The target is a GCN5-related N-acetyltransferase from Ferrimonas balearica.

Target sequence: MKQPTTEHAGLRRATKSDLPALLALEQACFGHHSYPDFFFRQALDCWGDQLWLAEQNGEVLGYLLMAPGQQQEGWILALAVAEAARGRGLARSLLNQALSEAKRYACLKLTVDPANTAALALYQSLGFDTVDQEPDYFGPGQARLVLAWTP

Starting minibinder sequence: MFKFEKKDLKYVDDLFEIFKEVLKSNPSYKDLSDEFLFKLFKRQFYIIKPFYLYYKKGKLSREQLKIAIDALYFLTENLSQIYS

A model of the two together, with the target as the first chain:
Amino acid sequence: MKQPTTEHAGLRRATKSDLPALLALEQACFGHHSYPDFFFRQALDCWGDQLWLAEQNGEVLGYLLMAPGQQQEGWILALAVAEAARGRGLARSLLNQALSEAKRYACLKLTVDPANTAALALYQSLGFDTVDQEPDYFGPGQARLVLAWTP
Amino acid sequence: MFKFEKKDLKYVDDLFEIFKEVLKSNPSYKDLSDEFLFKLFKRQFYIIKPFYLYYKKGKLSREQLKIAIDALYFLTENLSQIYS
């Protein structure tokens, strides 16, 4: 039985030629709750050097999107890994790439549902620390922890 | 403490009205005060501003802008649940 390894999935920046694969991956991960097709084109136009792919054998298996926020903060806005590719450390690899790019920002931030203990553990293992918690972050009753990684 | 950059102040009122339309289309947000909605808006401003500027240049329709704001707001809320 072969262990998943990030050495077989290459990380690279997305280009506009990747749009069909990104849309297919997004639809496979989220179905009818996917970003619309024009979203990725515009994300590439706005934040093109901050959209990273995990790819193996010509297949896009995951992506991560960062964007600038307020006060020189960077934010992780999207992270997806194909269901068939989960358990191979691809999310960790994509997050490590985001951390290597984080020097352009004063810190790199994300939110996590406090009840999502697996995601919280992953982020903490990468050096993210909780810097805020709000019971109504995205509206009434939508609690979130705000996590930050500082270069 | 959050502050808008001076060059962006001219966008704030218009973009906030569009942001409110997006959130208030969701029943959970329909009756929230402008003060509370503005708190939410400030967190999102610099993330949604590039799409707003495309809209002002005629490169997005208003409906496409609203779809982008909706996706950025609610998808960002949910993506922290994806694991390796």
């Amino acid at each position: 039985m072969k262990q998943p390894t990030t050495e077989h999935a290459g990380l690279r920046r997305a280009t506009k030629s990747d749009l069909p694969a990104l849309l297919a991956l997004e639809q496979a991960c989220f179905g009818h709750h996917s970003y619309p097709d024009f979203f990725f084109r515009q994300a590439l136009d706005c934040w093109g050097d901050q959209l990273w792919l995990a790819e193996q054998n010509g297949e896009v298996l995951g992506y991560l999107l960062m964007a600038p926020g307020q006060q020189q903060e960077g934010w992780i806005l999207a992270l997806a890994v194909a269901e068939a590719a989960r358990g191979r450390g691809l999310a960790r690899s994509l997050l490590n790439q985001a951390l290597s790019e984080a020097k352009r920002y004063a810190c790199l931030k994300l939110t996590v549902d406090p009840a999502n203990t697996a995601a919280l553990a992953l982020y903490q293992s990468l050096g993210f620390d909780t810097v805020d918690q709000e019971p109504d972050y995205f509206g009434p009753g939508q609690a979130r922890l705000v996590l930050a990684w500082t270069p | 403490m959050f502050k808008f950059e001076k060059k962006d102040l001219k966008y704030v009122d218009d973009l906030f009205e569009i942001f409110k339309e997006v959130l208030k289309s969701n029943p959970s947000y329909k009756d929230l005060s402008d003060e509370f909605l503005f708190k939410l808006f400030k967190r999102q401003f610099y993330i949604i501003k590039p799409f707003y500027l495309y809209y002002k240049k005629g490169k997005l329709s208003r409906e496409q802008l609203k779809i982008a704001i909706d996706a950025l707001y609610f998808l960002t809320e949910n993506l922290s649940q994806i694991y390796s």

All structures and effects on binding described here are computed, not measured.

Step 1 introduces Tyr73Gln into the binder, and predicted binding is essentially unchanged. Tyr73, in helix 3, rests against target Phe138 and hydrogen-bonds to its backbone, whereas glutamine only grazes that residue. The tyrosine's contacts appear dispensable, although shifts elsewhere may offset their loss. The starting design is retained.

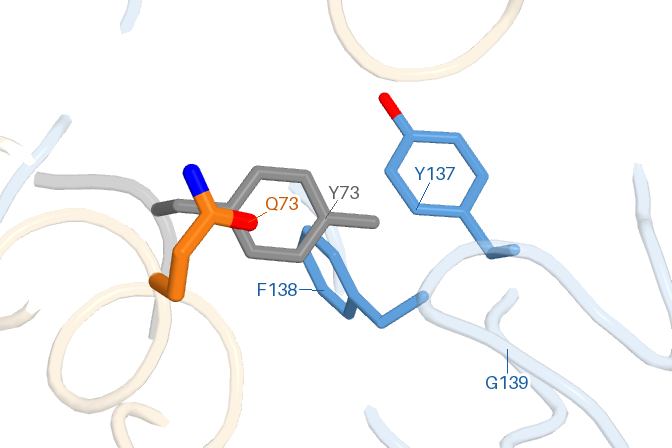
Tyr73Gln near target Tyr137, Phe138 and Gly139, with the old side chain gray, the new one orange and target residues blue. The close-ups each come from a single predicted structure, whose polar contacts are dashed; the text follows the consensus of the predictions, so the two can differ.

Upon Lys3Gln/Ser84Asn in step 2, the complex is predicted to form about as readily as before. Both positions lie in the binder's terminal loops. Before and after mutation, residue 3 only brushes the target around Gln70 and Gln71, and residue 84 around Arg86, so there is probably little to gain or lose. Neither mutation is kept.

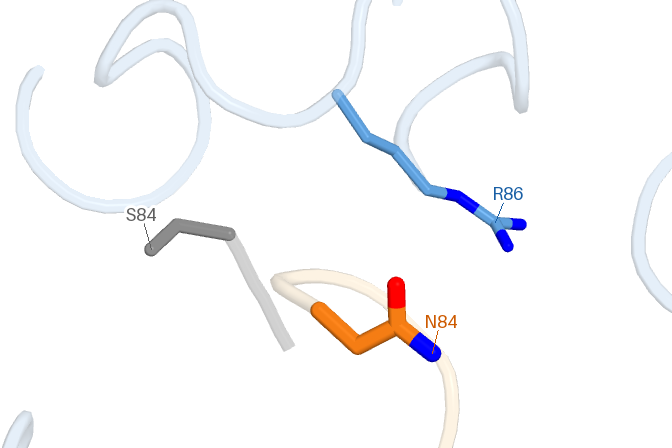
Ser84Asn near target Arg86, with the old binder overlaid on the new pose.

Step 3 makes Phe2Leu/Glu77Phe, and predicted affinity is maintained. Leucine at loop position 2 meets target Gln70 as phenylalanine does. In helix 3, Glu77 contacts target Phe138 and forms a salt bridge with Arg144, while its replacement lies against target Ile76, Leu77 and Thr111. Nonpolar contact may compensate for the lost charge pair. The mutations are set aside.

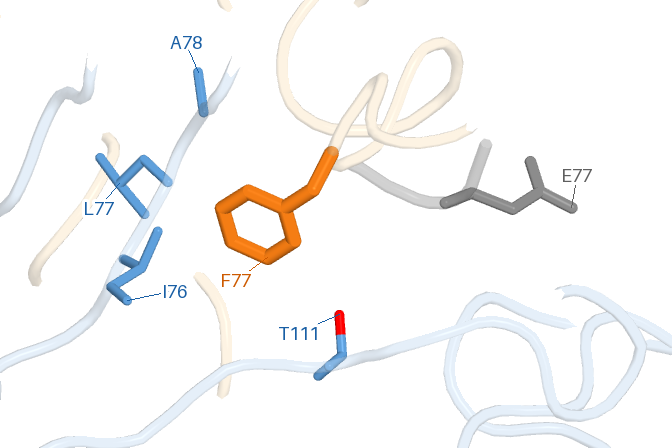
Glu77Phe near target Ile76, Leu77 and Thr111, with the old binder overlaid on the new pose.

In the Pro50Phe/Ala71Asp variant of step 4, the modelled interaction is weakened. Originally, Pro50 in helix 2 touches target Cys46, and Ala71 in helix 3 touches target Tyr35. The variant cannot be placed reliably, so its contacts are unknown. Burying a carboxylate against an aromatic ring could be costly, but neither mutation is tested alone. Both are dropped.

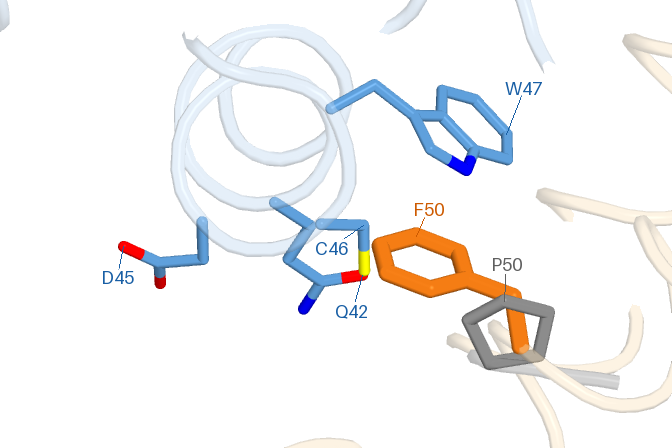
Pro50Phe near target Gln42, Cys46 and Trp47, with the variant overlaid on the earlier pose.

Step 5 compares Tyr29Ile/Pro50Tyr with the best design so far, and predicted binding is equivalent. Isoleucine at loop position 29 loses the hydrogen bond to the backbone of target Phe138. Tyr50 exchanges contact with target Cys46 for contact with Trp47 and a backbone hydrogen bond to Gln42. A ring can evidently fit at position 50, which casts suspicion on Asp71 in step 4. The starting design stays.

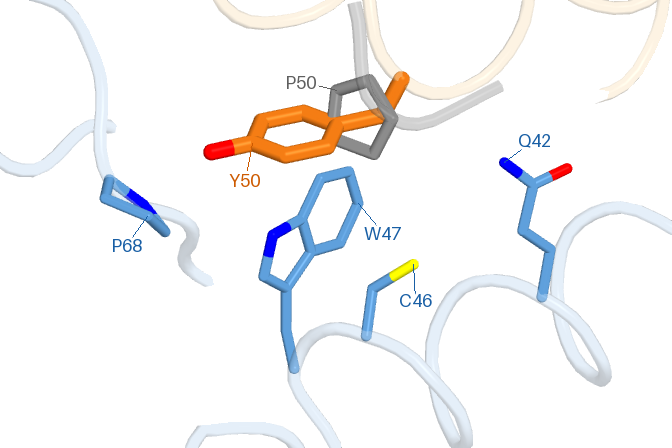
Pro50Tyr near target Gln42, Cys46, Trp47 and Pro68.

Computationally, the binder carrying Leu79Arg in step 6 binds far more favorably than the best design so far. Leucine, in the loop after helix 3, touches target Phe30 and Ala78. Arginine keeps these contacts, lies against target Tyr35, forms a salt bridge with Glu26 and hydrogen-bonds to Tyr63. The site seems to suit a long side chain whose hydrocarbon portion passes the aromatic rings and whose positive tip reaches polar partners. Leu79Arg is carried forward.

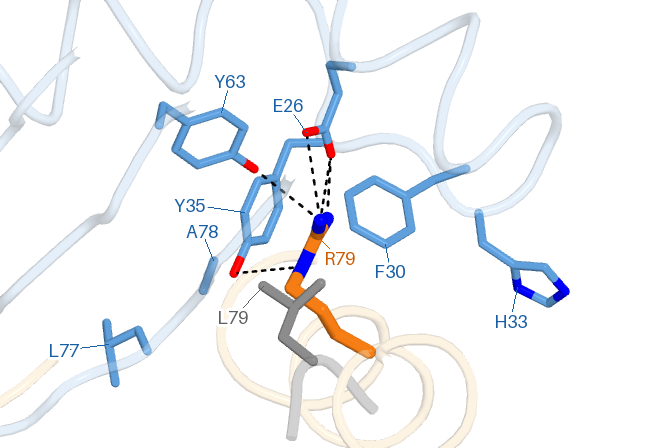
Leu79Arg near target Glu26, Phe30, Tyr35, Tyr63 and Ala78.

After Glu77Ala in step 7, predicted binding appears unchanged. In the Arg79 design, binder Glu77 no longer has its salt bridge to target Arg144. Alanine preserves what remains, a contact with target Phe138 and a backbone hydrogen bond to Arg144, suggesting that the carboxylate adds little. The mutation is not adopted at this step.

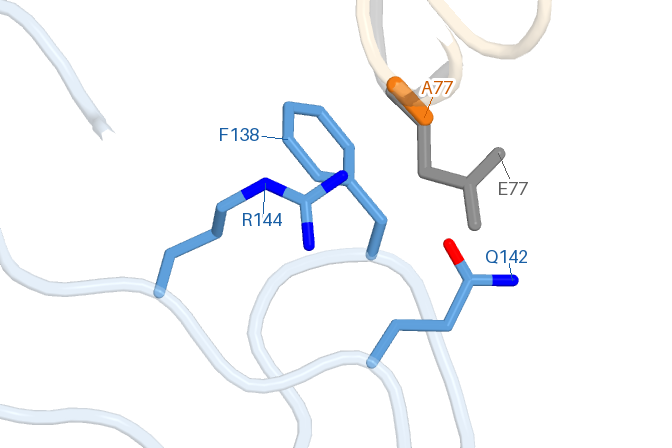
Glu77Ala near target Phe138, Gln142 and Arg144.

Upon Ser80Asp in step 8, the complex is predicted to form far less readily. Ser80, in the binder's C-terminal loop, hydrogen-bonds to target Arg144 and makes a backbone hydrogen bond to Asn116. Aspartate keeps the latter, forms a salt bridge with Arg144 and bonds to the backbone of target Asp113. These local contacts do not explain the decline. Stripping water from the charge may contribute, as may binder Phe36 losing contact with target Gly139 and Pro140. Serine stays.

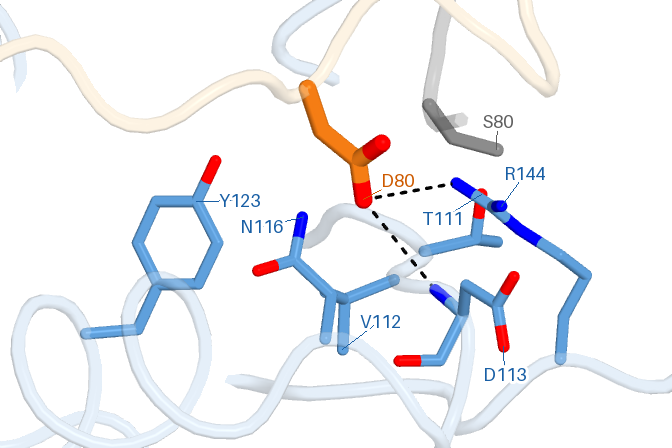
Ser80Asp near target Asp113, Asn116 and Arg144.

Step 9 makes Leu40Val, and computed affinity holds about level. Leu40 in helix 2 reaches target Gly139, while the shorter valine makes no persistent contact. Binder Tyr29 and Tyr73 gain hydrogen bonds to that glycine's backbone, perhaps balancing this and other losses. Leucine is retained.

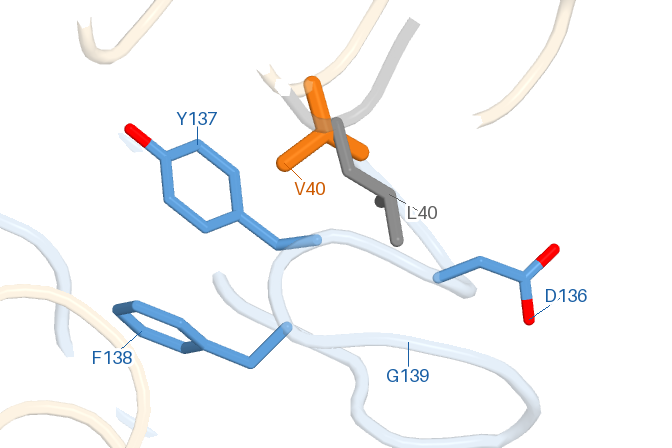
Leu40Val near target Asp136, Tyr137, Phe138 and Gly139.

In the Glu77Ile variant of step 10, the modelled interaction is preserved. Isoleucine still touches target Phe138 but lacks the backbone hydrogen bond to Arg144. Position 77 thus seems to accept charged, small and branched side chains alike. The best design so far is unchanged.

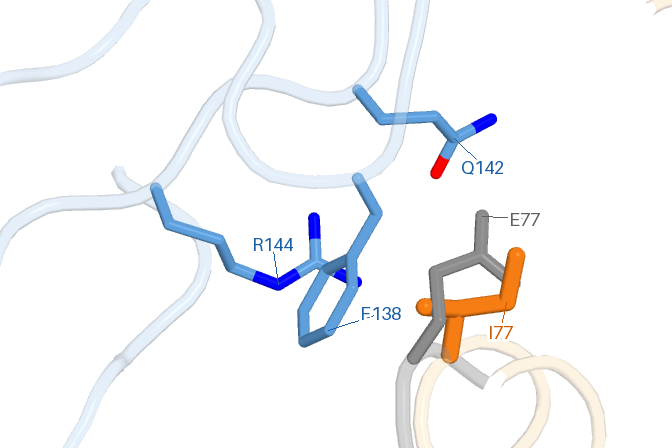
Glu77Ile near target Phe138, Gln142 and Arg144.

Step 11 compares Met1Thr/Phe51Tyr with the best design so far, and predicted binding is far worse. The binder's terminal Met1 has no lasting contact, whereas Phe51 in helix 2 nestles among target Phe39, Gln42, Cys46 and Trp47. The variant yields no trustworthy bound structure. A hydroxyl forced into this largely nonpolar pocket is the likelier cause, though the pair leaves that unproven. Both mutations are discarded.

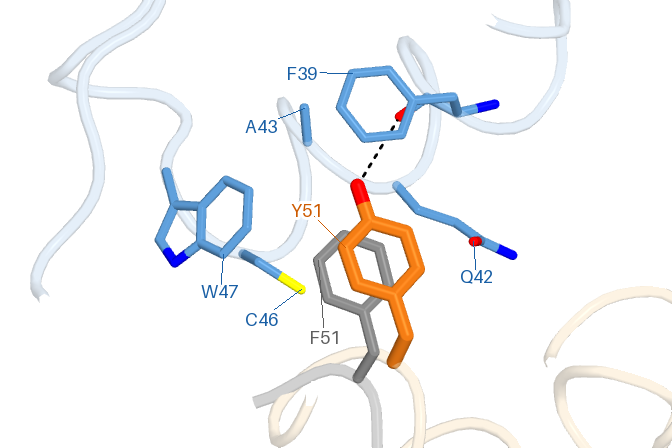
Phe51Tyr near target Phe39, Gln42, Cys46 and Trp47.

Computationally, the binder carrying Phe51Val/Arg79Tyr in step 12 binds far less favorably than the best design so far. Its placement on the target is again uncertain. Valine would probably underfill the pocket that binder Phe51 occupies, and tyrosine cannot reproduce the salt bridge to target Glu26. Either or both could be responsible, and neither is kept.

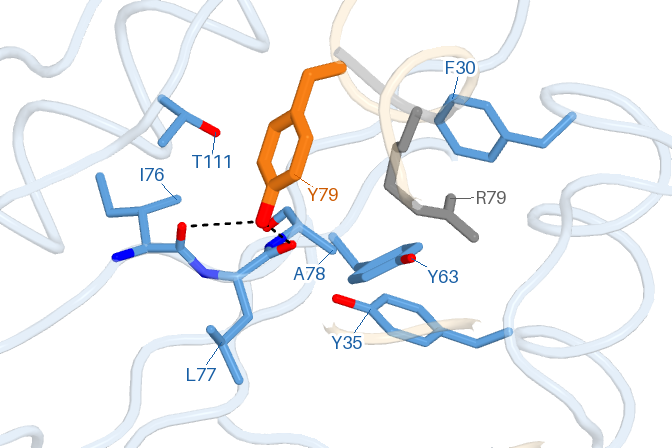
Arg79Tyr near target Phe30, Tyr35, Tyr63 and Ala78.

After Phe2Tyr/Arg79Phe in step 13, predicted binding is greatly reduced. Binder residue 2 stays against target Gln70. Phe79 gives up arginine's links to target Glu26, Phe30, Tyr35 and Tyr63 and settles along the target strand from Ile76 to Leu79, while the binder shifts position. Although the mutations are not separated, this suggests that nonpolar bulk is a poor substitute for arginine's polar interactions. The pair is dropped.

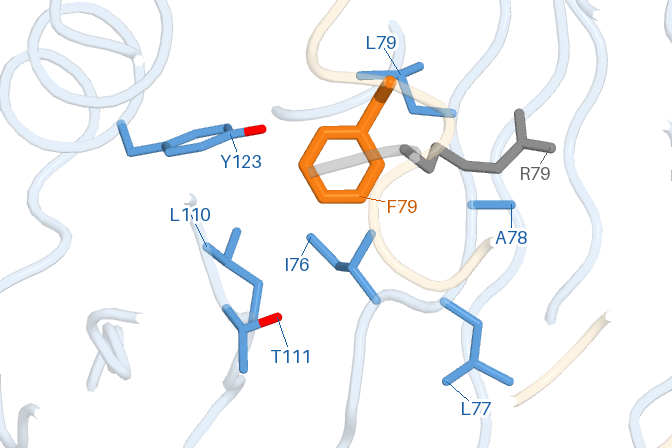
Arg79Phe near target Ile76, Leu77, Ala78 and Leu79, with the old binder overlaid on the new pose.

Upon Gln64Tyr in step 14, the complex is expected to form about as readily as before. Gln64 in helix 3 only skims target Phe38 and Gln42, while tyrosine rests against Phe38. The added aromatic contact brings no clear benefit, and glutamine stays.

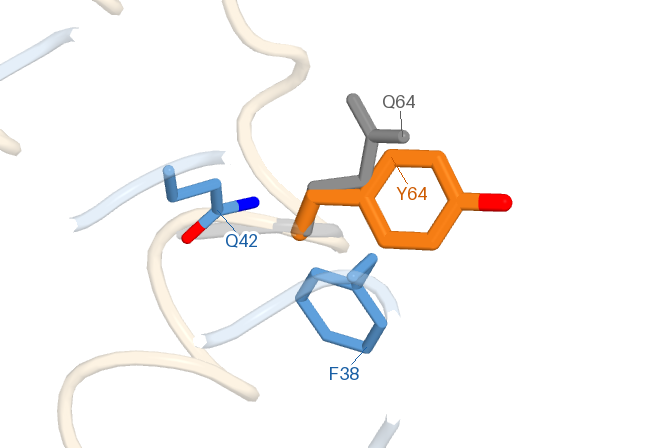
Gln64Tyr near target Phe38 and Gln42.

Step 15 makes Leu32Phe, and predicted affinity worsens. Both side chains touch target Pro140 from a binder loop, but in the variant, binder Phe36 loses contact with target Asp136 and Gly139. The larger, stiffer ring may disturb its neighbor's fit. Leucine is retained.

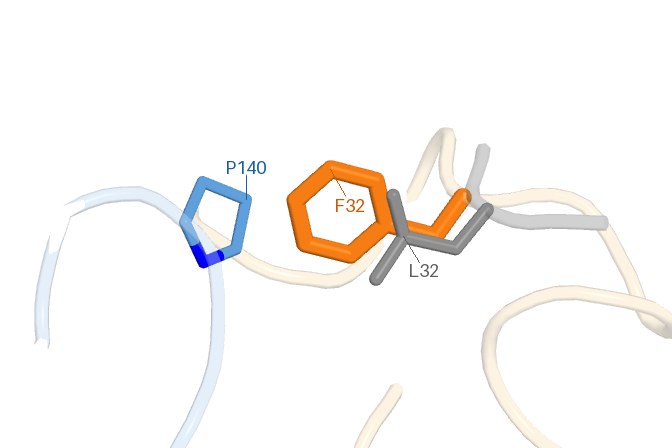
Leu32Phe near target Pro140.

In the Tyr54Arg/Glu77Ala variant of step 16, the modelled interaction is strengthened. Tyr54 in helix 2 lies against target Asp45 and Cys46. Arginine keeps both contacts and adds a salt bridge to Asp45 and a hydrogen bond to target Gln42. Ala77 preserves the glutamate's contacts with target Phe138 and Arg144. Because Glu77Ala alone is neutral on the same background in step 7, the gain probably comes from Arg54 complementing the target's negative charge. Both mutations are carried forward.

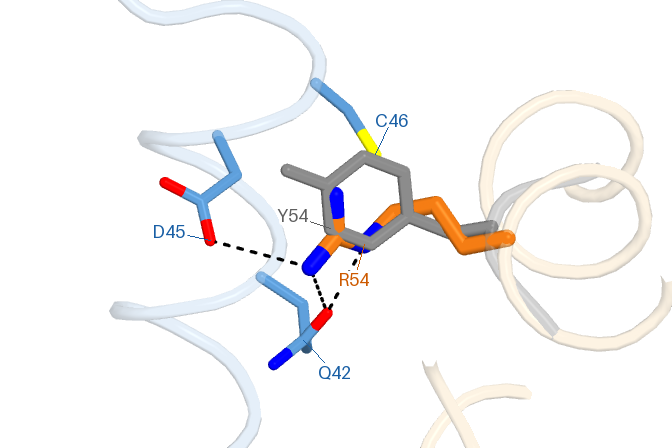
Tyr54Arg near target Gln42, Asp45 and Cys46.

Step 17 compares Tyr73Phe with the best design so far, and predicted binding is better. The ring stays against target Phe138 but loses its hydrogen bond to that residue's backbone. Elsewhere, binder Ala71 and Thr76 gain contacts with target Tyr35 and Phe138, respectively, and binder Gln81 bonds to the backbone of target Thr111. Together with the neutral glutamine of step 1, this suggests that the hydroxyl is unnecessary and that a plain ring lets helix 3 settle more snugly. The mutation is kept.

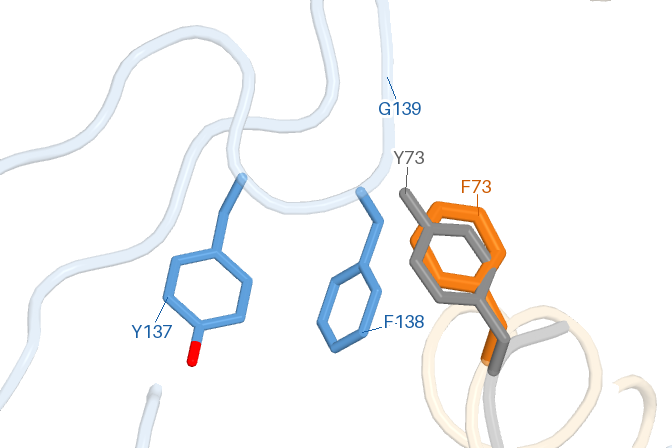
Tyr73Phe near target Tyr137, Phe138 and Gly139.

The best design of the series carries Tyr54Arg/Tyr73Phe/Glu77Ala/Leu79Arg. It is predicted to bind far better than the starting design, and its interface is modelled with confidence.

Final sequence: MFKFEKKDLKYVDDLFEIFKEVLKSNPSYKDLSDEFLFKLFKRQFYIIKPFYLRYKKGKLSREQLKIAIDALFFLTANRSQIYS

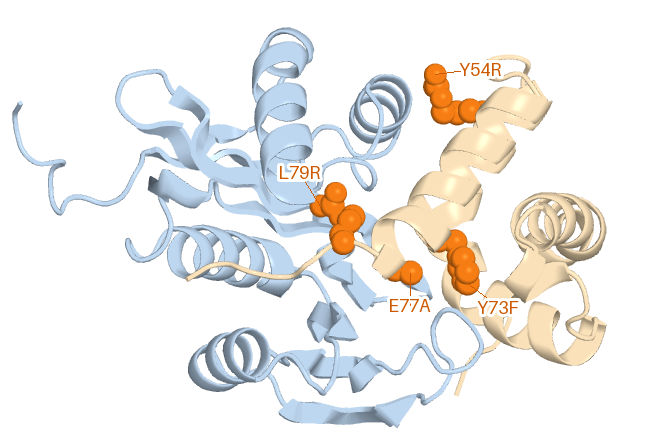
The whole final complex, with the target pale blue, the binder pale orange and side chains that differ from the start as orange spheres.

For this target, the predictions favor nonpolar contacts supported by well-placed positive charges. The clearest preference is for arginine at binder position 79, reaching past target Phe30 and Tyr35 to Glu26 and Tyr63. Arginine also appears to suit position 54, opposite target Asp45 and Gln42. Phenylalanine is favored at position 73, against target Phe138, and probably at position 51, in the pocket lined by target Phe39 and Trp47, although that evidence comes from paired mutations. Binder Leu32, Phe36 and Arg43 hold the target segment from Glu134 to Pro140, but of these only Leu32 is tested.

The predictions disfavor aspartate at binder position 80 and phenylalanine at 32. Less directly, they argue against aromatic residues at 79, tyrosine or valine at 51, and aspartate at 71. Binder positions 3, 40, 64, 77 and 84 tolerate the substitutions tried, with no evident gain in predicted binding.